The nanobody covered a patch of strand, loop and short helix on the RCK C-terminal domain of RB4869, an uncharacterized transporter from Rhodopirellula baltica, where nonpolar side chains lay among charged ones. All structures here were computed, and each statement about binding is a prediction from a modelled interface, never a measurement.

Target sequence: GQSSAEIAESNSIGRRVVRIANPVVSGKRPSDIVAFADSPCQMSRVQREGRWRPTPPDYQFEIGDDVMLVGGASEIRRVSETLGE

Starting nanobody: QVQLQESGGGLVQAGGSLRLSCAASGSTDNIILVGWYRQAPGKLRELVAAINSSGRTYYADSVKGRFTISRDNAKNTVYLQMNSLKAEDTAVYYCNALQDRPSGGIKYWGQGTQVTVSS

Predicted complex (target, then binder):
Amino acid sequence: GQSSAEIAESNSIGRRVVRIANPVVSGKRPSDIVAFADSPCQMSRVQREGRWRPTPPDYQFEIGDDVMLVGGASEIRRVSETLGE
Amino acid sequence: QVQLQESGGGLVQAGGSLRLSCAASGSTDNIILVGWYRQAPGKLRELVAAINSSGRTYYADSVKGRFTISRDNAKNTVYLQMNSLKAEDTAVYYCNALQDRPSGGIKYWGQGTQVTVSS
């Protein structure tokens, strides 16, 4: 079984801002990305050209955007690595 | 600020080759990704190739095996070698750089260079 520390880490809710820099995701929707399909990690807000706004329902990744991820620490880490934080 | 200058475009026969250059000048520290985009009339701009600060590369499926992106750090220049050119490669090609700064990422665009592939 998992240790208490591992269970606490996997259940904690965190927030992290990630700068989109991985060309593989450019132009794709979050639903097209395996890391999001396997994860309850939410993308709550996006910043483009200095302005934060709620993430549009039809959002497509653009290189240079900042996105705010909300979710478990391990999911945030995995998604961040995919997006190129 | 960073200025990007593209060069190397022109008219070429199908099956031919061109090498595009993107020379960066100004405050070029912390550029973490340089990419080539292209836009044909009436179409959306698309990412064609990119190279990050560690030298990892990306290519769109439509150009894999035909185009090669590379960087010369001493010259602050990124190149796109385009081989086996096809009519569908006709477009204005733009260089783009992402600069990672504490205050937020900044994107820079060149003015573009025309590539025309004739049959």
């Amino acid at each position: 079984g998992q240790s208490s520390a591992e269970i606490a880490e996997s259940n904690s809710i965190g927030r992290r801002v990630v700068r989109i820099a991985n060309p593989v995701v450019s132009g794709k929707r979050p639903s097209d990305i395996v890391a999001f399909a396997d994860s309850p990690c939410q993308m709550s807000r996006v910043q483009r050209e200095g302005r934060w706004r709620p993430t549009p329902p039809d959002y497509q990744f653009e290189i240079g955007d900042d996105v705010m991820l909300v979710g478990g620490a391990s999911e945030i880490r995995r998604v961040s690595e995919t997006l190129g934080e | 600020q960073v200025q990007l200058q593209e060069s190397g475009g022109g008219l070429v026969q199908a099956g031919g080759s061109l090498r595009l250059s993107c020379a960066a000048s100004g405050s070029t520290d912390n550029i973490i990704l340089v990419g080539w985009y292209r836009q044909a009339p009436g179409k959306l701009r698309e990412l064609v190739a990119a190279i990050n600060s560690s030298g990892r590369t990306y290519y769109a499926d439509s150009v894999k095996g035909r185009f090669t992106i590379s960087r010369d750090n001493a010259k602050n220049t990124v190149y796109l070698q385009m081989n086996s050119l096809k009519a569908e490669d006709t477009a204005v090609y733009y260089c783009n750089a992402l600069q990672d700064r504490p205050s937020g990422g900044i994107k820079y665009w060149g003015q573009g260079t025309q590539v025309t592939v004739s049959s």

Numbering runs sequentially along each chain, without an antibody scheme. The starting design was the first reference, and each variant was built from and compared with the best design up to that point.

Leu33Tyr changed a CDR1 residue that lay against target Pro23 and Ile63. This variant was the stronger predicted binder and became the reference. Tyrosine kept both contacts, while binder Ile32 reached target Glu85 and binder Asn52 met Pro23 and hydrogen-bonded to the Ala21 backbone. Framework Leu47 left Pro23, but the neighbouring loops apparently settled better.

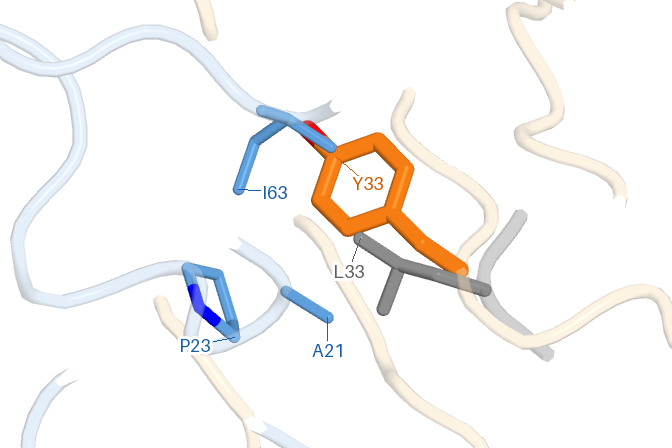
Leu33Tyr beside target Ala21, Pro23 and Ile63, with the old side chain gray, the new one orange and target residues blue. Each close-up shows one of several predicted models, with close polar atoms joined by dashes; the description keeps to bonds found in a majority of the models.

Ser54Val+Asp100Trp replaced a CDR2 serine hydrogen-bonded to the backbone of target Glu85, and a CDR3 aspartate that formed a salt bridge with target Arg19 while sitting near the like charge of Glu85. Predicted affinity fell sharply, and the model could not place the variant reliably. Neither new side chain could supply the old polar interaction, so either may have been responsible.

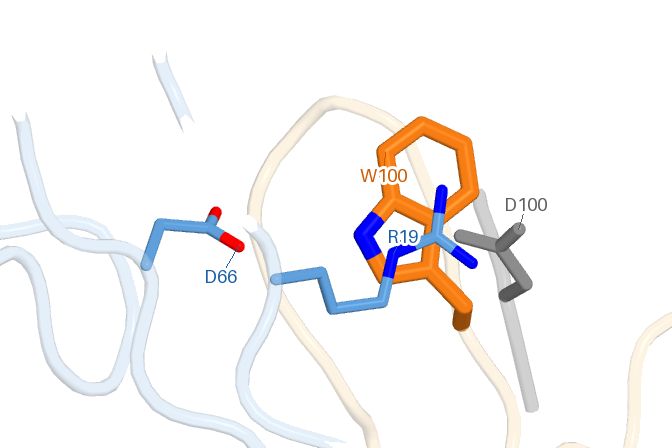
Asp100Trp with target Arg19 and Asp66.

Tyr33Pro replaced the ring resting on target Pro23 and Ile63. The variant was predicted to bind far less tightly than the reference, and no dependable binding mode emerged. Proline restricts the backbone and lacks an amide hydrogen, so it may have distorted the end of CDR1.

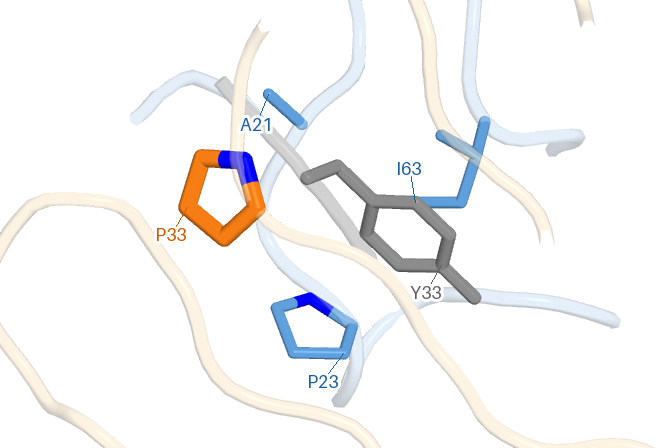
Tyr33Pro laid onto the earlier pose, with target Ala21, Pro23 and Ile63.

Thr57Leu+Lys107Val altered a CDR2 threonine that grazed target Pro23 and Val24, and a CDR3 lysine that paired with target Glu62 and hydrogen-bonded to the Ile63 backbone. Modelled engagement of the target waned. The leucine only brushed Val24, and the valine Ile63 and Gly64. Losing the lysine's polar bonds was the likelier cause, though the swaps were not separated.

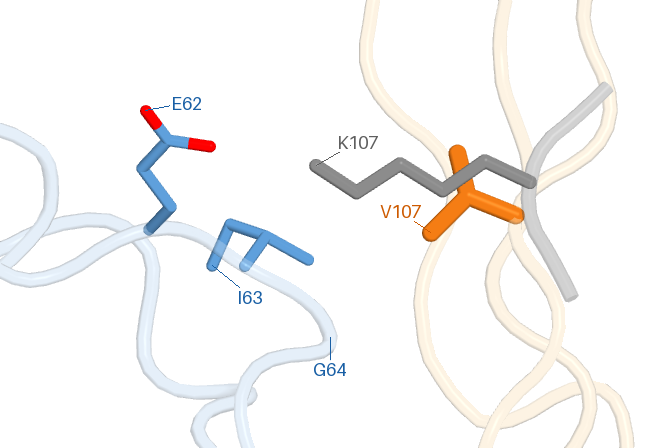
Lys107Val with target Glu62, Ile63 and Gly64.

Gly105Ser added a side chain where CDR3 passed lightly over target Arg19. Engagement was expected to fade. Serine pressed against Arg19 and hydrogen-bonded to the backbone of target Gly64, so the contacts did not explain the decline. Perhaps the loop needed a conformation that comes easily only to glycine.

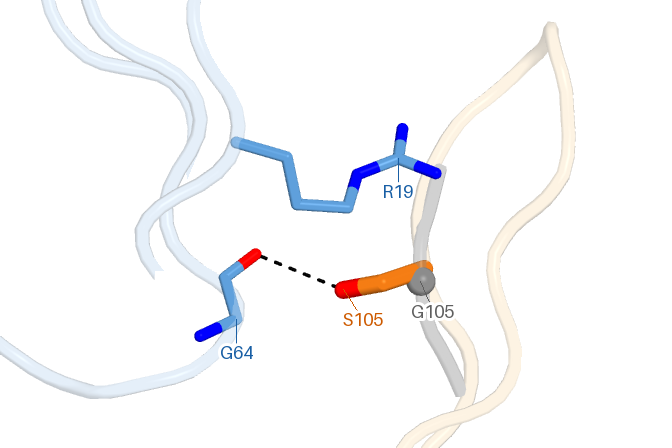
Gly105Ser with target Arg19 and Gly64.

Asp29Ser removed a CDR1 charge that had no steady partner on the target. The nanobody was predicted to bind about as before, and the swap was not kept. Serine found no partner either, suggesting that the position lay outside the interface.

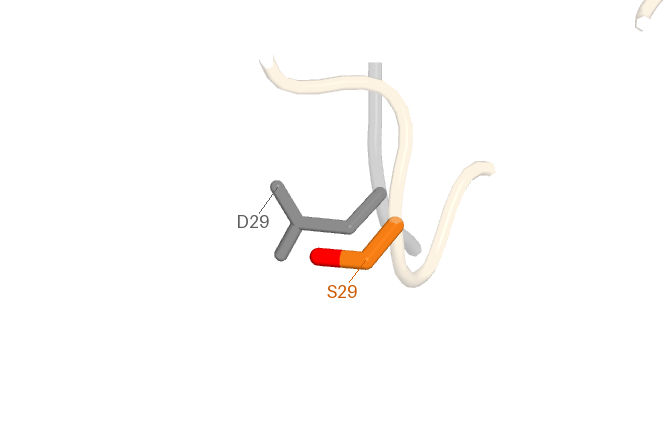
Asp29Ser, with no target residue close enough to draw.

Tyr58Phe took the hydroxyl from a CDR2 ring lying over target Pro23 and Val24. This was by far the weaker predicted binder. Phenylalanine held Pro23 but lost Val24, and binder Ile32 came away from target Glu85. Those changes seemed small for such a drop; a polar tip may have mattered here, although the tyrosine showed no hydrogen bond to the target.

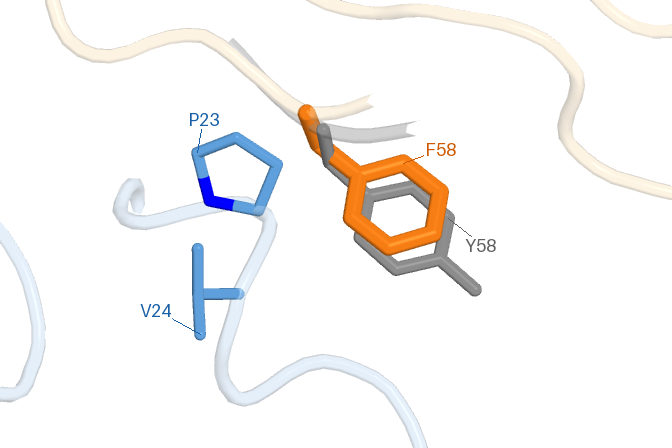
Tyr58Phe with target Pro23 and Val24.

Ser53Arg+Tyr58Lys changed that same tyrosine along with a CDR2 serine hydrogen-bonded to target Glu85. Predicted affinity went up, and both swaps entered the reference. The arginine lay along Glu85 and formed a salt bridge with it, while the lysine kept Pro23 and hydrogen-bonded to the backbone of target Ser26. These gains probably outweighed the loss, in this model, of the bridge from binder Lys107 to target Glu62, but neither swap could be credited alone.

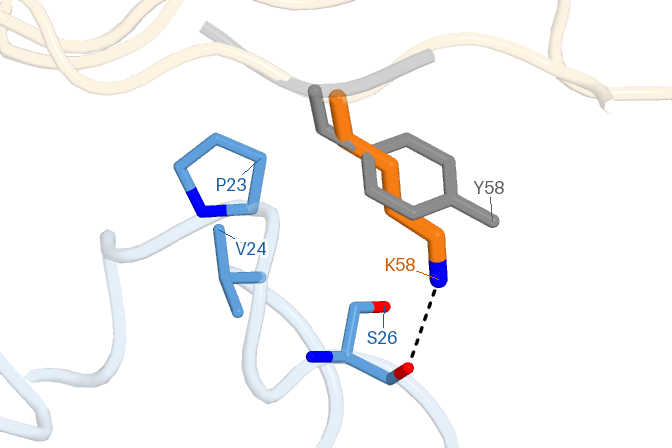
Tyr58Lys with target Pro23, Val24 and Ser26.

Gly104Gln lengthened a CDR3 residue that only skimmed target Arg19 and Asp66. The variant was predicted to bind more tightly and became the reference. Glutamine hydrogen-bonded to the backbone of target Gly50, and the backbone of binder Ser103 gained a bond to target Gln47. The long, neutral amide seemed to anchor the loop tip at a site glycine could not reach.

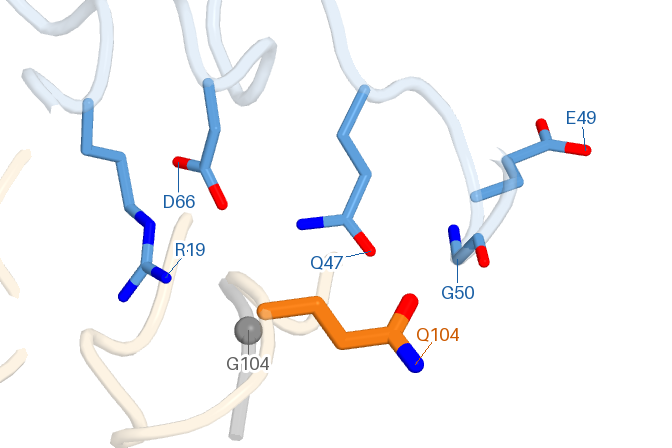
Gly104Gln with target Arg19, Gln47, Glu49, Gly50 and Asp66.

Lys107Asp reversed the charge of the lysine, which in the current reference again bridged to target Glu62 and bonded to the Ile63 backbone. Computed engagement dropped steeply, leaving no trustworthy placement. An aspartate would probably repel Glu62 and could not donate the hydrogen bond, consistent with the milder loss in the variant carrying valine here.

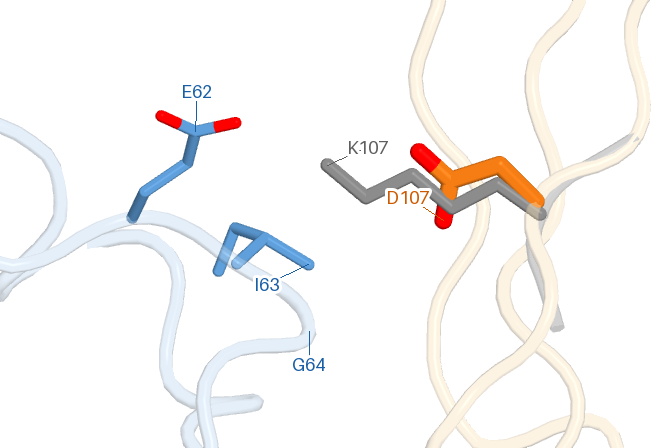
Lys107Asp laid onto the earlier pose, with target Glu62, Ile63 and Gly64.

Ser103Thr+Gly105Glu changed the serine whose backbone bonded to target Gln47 and the glycine skirting target Arg19. Engagement was predicted to fade badly, and the complex could not be modelled with confidence. Given the earlier serine result at 105, I suspected the loss of glycine, perhaps worsened by placing an acid near target Asp66, but the threonine could also have contributed.

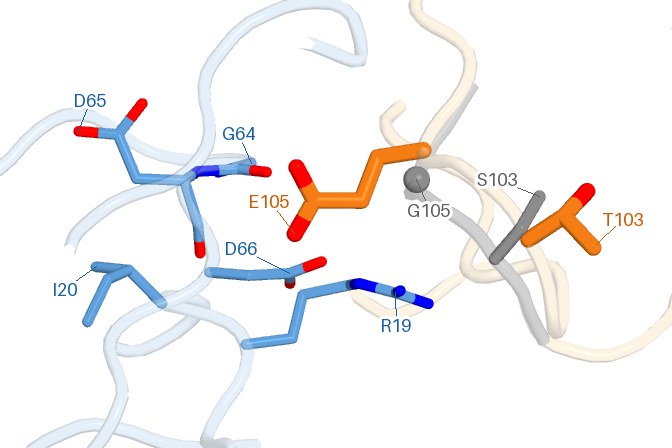
Ser103Thr+Gly105Glu laid onto the earlier pose, with target Arg19, Gly64, Asp65 and Asp66.

Arg56Trp+Pro102Trp replaced a CDR2 arginine hydrogen-bonded to the backbone of target Glu81 and a CDR3 proline in slight contact with target Arg19. The nanobody was now expected to bind less readily. Binder Trp56 spread over target Asn22, Pro23 and Val24, Trp102 merely grazed Arg19, and binder Asn52 gained a bond to the Glu85 backbone. The additions apparently did not repay losing the arginine's bond, the proline's stiffness, or both.

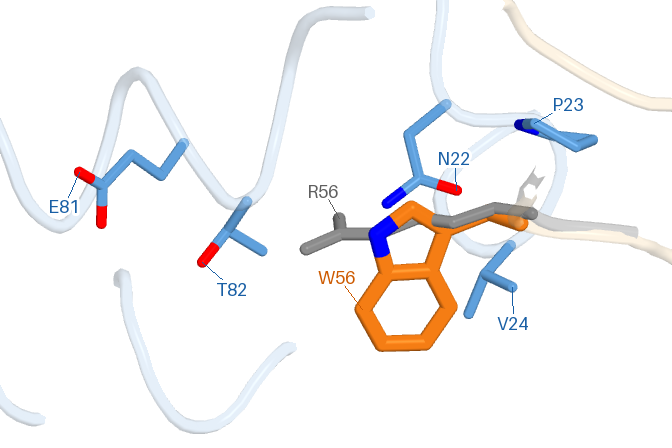
Arg56Trp with target Asn22, Pro23, Val24, Glu81 and Thr82.

Ile32Phe enlarged a CDR1 residue nestled among target Arg19, Ala21 and Glu85. The variant was a much weaker predicted binder, with no convincing docked arrangement. A rigid ring was probably too bulky for a space that isoleucine already filled.

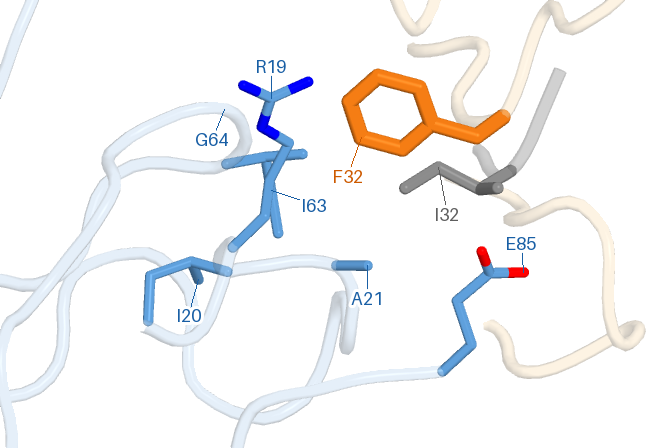
Ile32Phe with target Arg19, Ala21, Ile63 and Glu85.

Asn52Asp+Gly105Leu again changed the glycine beside target Arg19, together with a CDR2 asparagine that bonded to the backbones of target Ala21 and Gly84 and touched Pro23 and Glu85. Predicted affinity plunged, and the binder's position became uncertain. Aspartate lacks the amide's hydrogen-bond donor and would bring negative charge near Glu85, while leucine could have crowded or strained CDR3. Either might have sufficed.

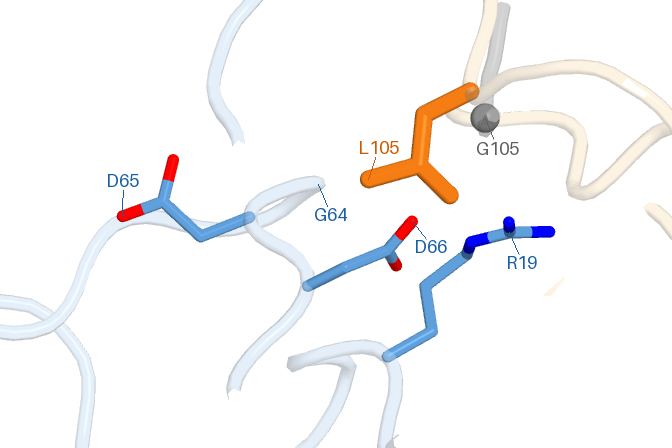
Gly105Leu laid onto the earlier pose, with target Arg19, Gly64, Asp65 and Asp66.

Tyr33Val shrank the side chain covering target Pro23 and Ile63. The variant was predicted to bind about as tightly as the reference, which kept its tyrosine. Valine held Ile63 and traded Pro23 for Ala21, and binder Lys58 picked up target Val24. Meanwhile binder Ile32 lost Ala21 and binder Ser54 lost its bonds to target Glu85. The changes seemed to balance, so an aromatic ring was apparently not essential.

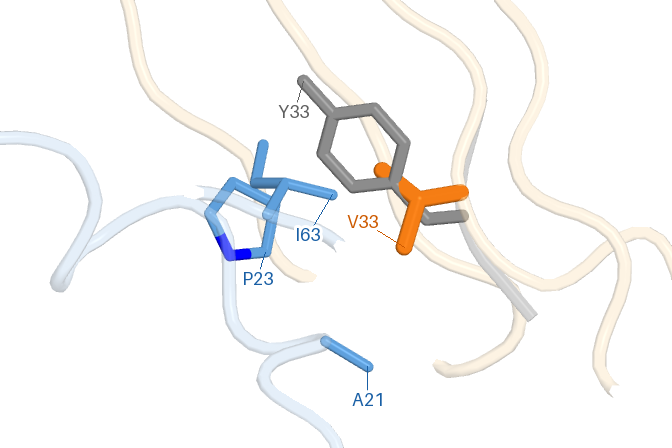
Tyr33Val with target Ala21, Pro23 and Ile63.

Tyr33Lys put a charge into that same contact with target Pro23 and Ile63. Modelled engagement weakened drastically, and no reliable complex was obtained. Burying an ammonium group against this nonpolar patch was probably too costly.

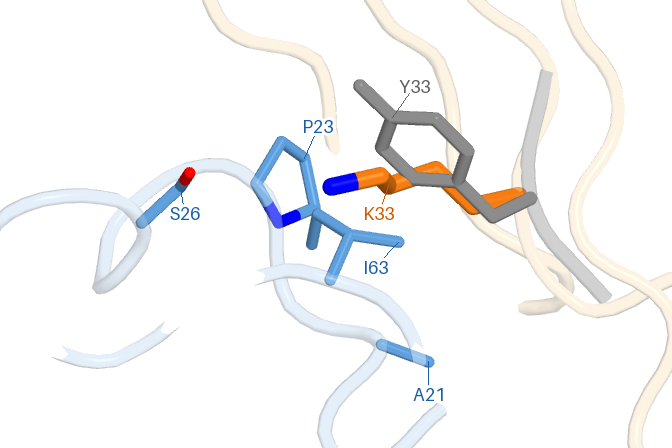
Tyr33Lys laid onto the earlier pose, with target Ala21, Pro23, Ser26 and Ile63.

Gly105Pro stiffened CDR3 where the glycine just reached target Arg19. Engagement was expected to decline. Proline lay against Arg19 and target Gly64, but binder Leu98 lost Arg19, Ile32 lost target Ala21, and Ser54 lost its backbone-to-backbone bond with target Glu85. As with serine, closer local contact did not help, again suggesting a need for glycine's flexibility or small size.

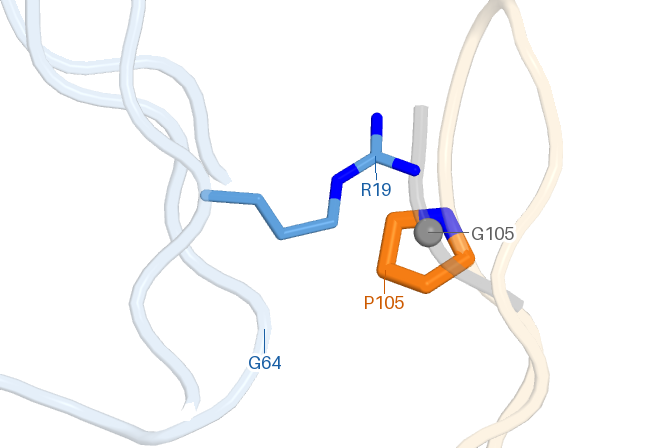
Gly105Pro with target Arg19 and Gly64.

The best design overall carried Leu33Tyr+Ser53Arg+Tyr58Lys+Gly104Gln. It was predicted to bind far better than the starting nanobody, with a confidently modelled interface.

Final nanobody: QVQLQESGGGLVQAGGSLRLSCAASGSTDNIIYVGWYRQAPGKLRELVAAINRSGRTKYADSVKGRFTISRDNAKNTVYLQMNSLKAEDTAVYYCNALQDRPSQGIKYWGQGTQVTVSS

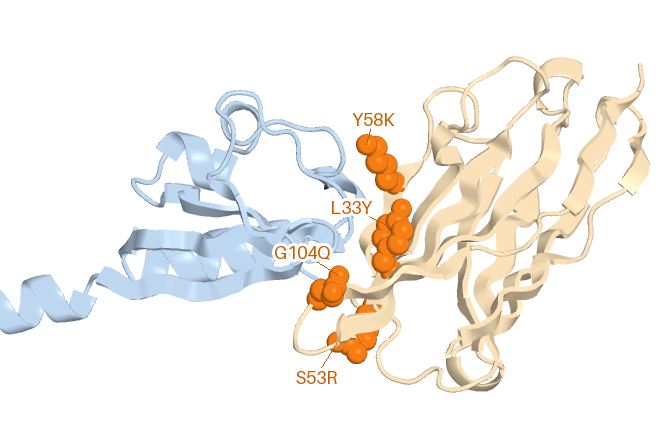
The final complex, with the target pale blue, the binder pale orange and side chains that differ from the start as orange spheres.

Taken together, the predictions favored a snug nonpolar centre ringed by polar anchors. At the centre, binder position 33 suited tyrosine or valine against target Ile63 and its neighbours, and Ile32 fitted among target Arg19, Ala21 and Glu85, with binder Ala50 on Pro23 and Leu98 on Ile63 and Gly64. Around it, the favored design set opposite charges together: binder Arg53 with target Glu85, Asp100 with target Arg19, and Lys107 with target Glu62. Binder Asn52, Ser54, Arg56, Lys58 and Gln104 offered hydrogen bonds to the target's backbone, although among these only Gln104 was supported by a single swap.

The predictions argued against proline or lysine at binder position 33, a ring at 32, phenylalanine at 58, an acid at 107, and giving up glycine at 105. Trading polar anchors for hydrophobic side chains also fared poorly in every variant that tried it, even when the new residue touched more of the target.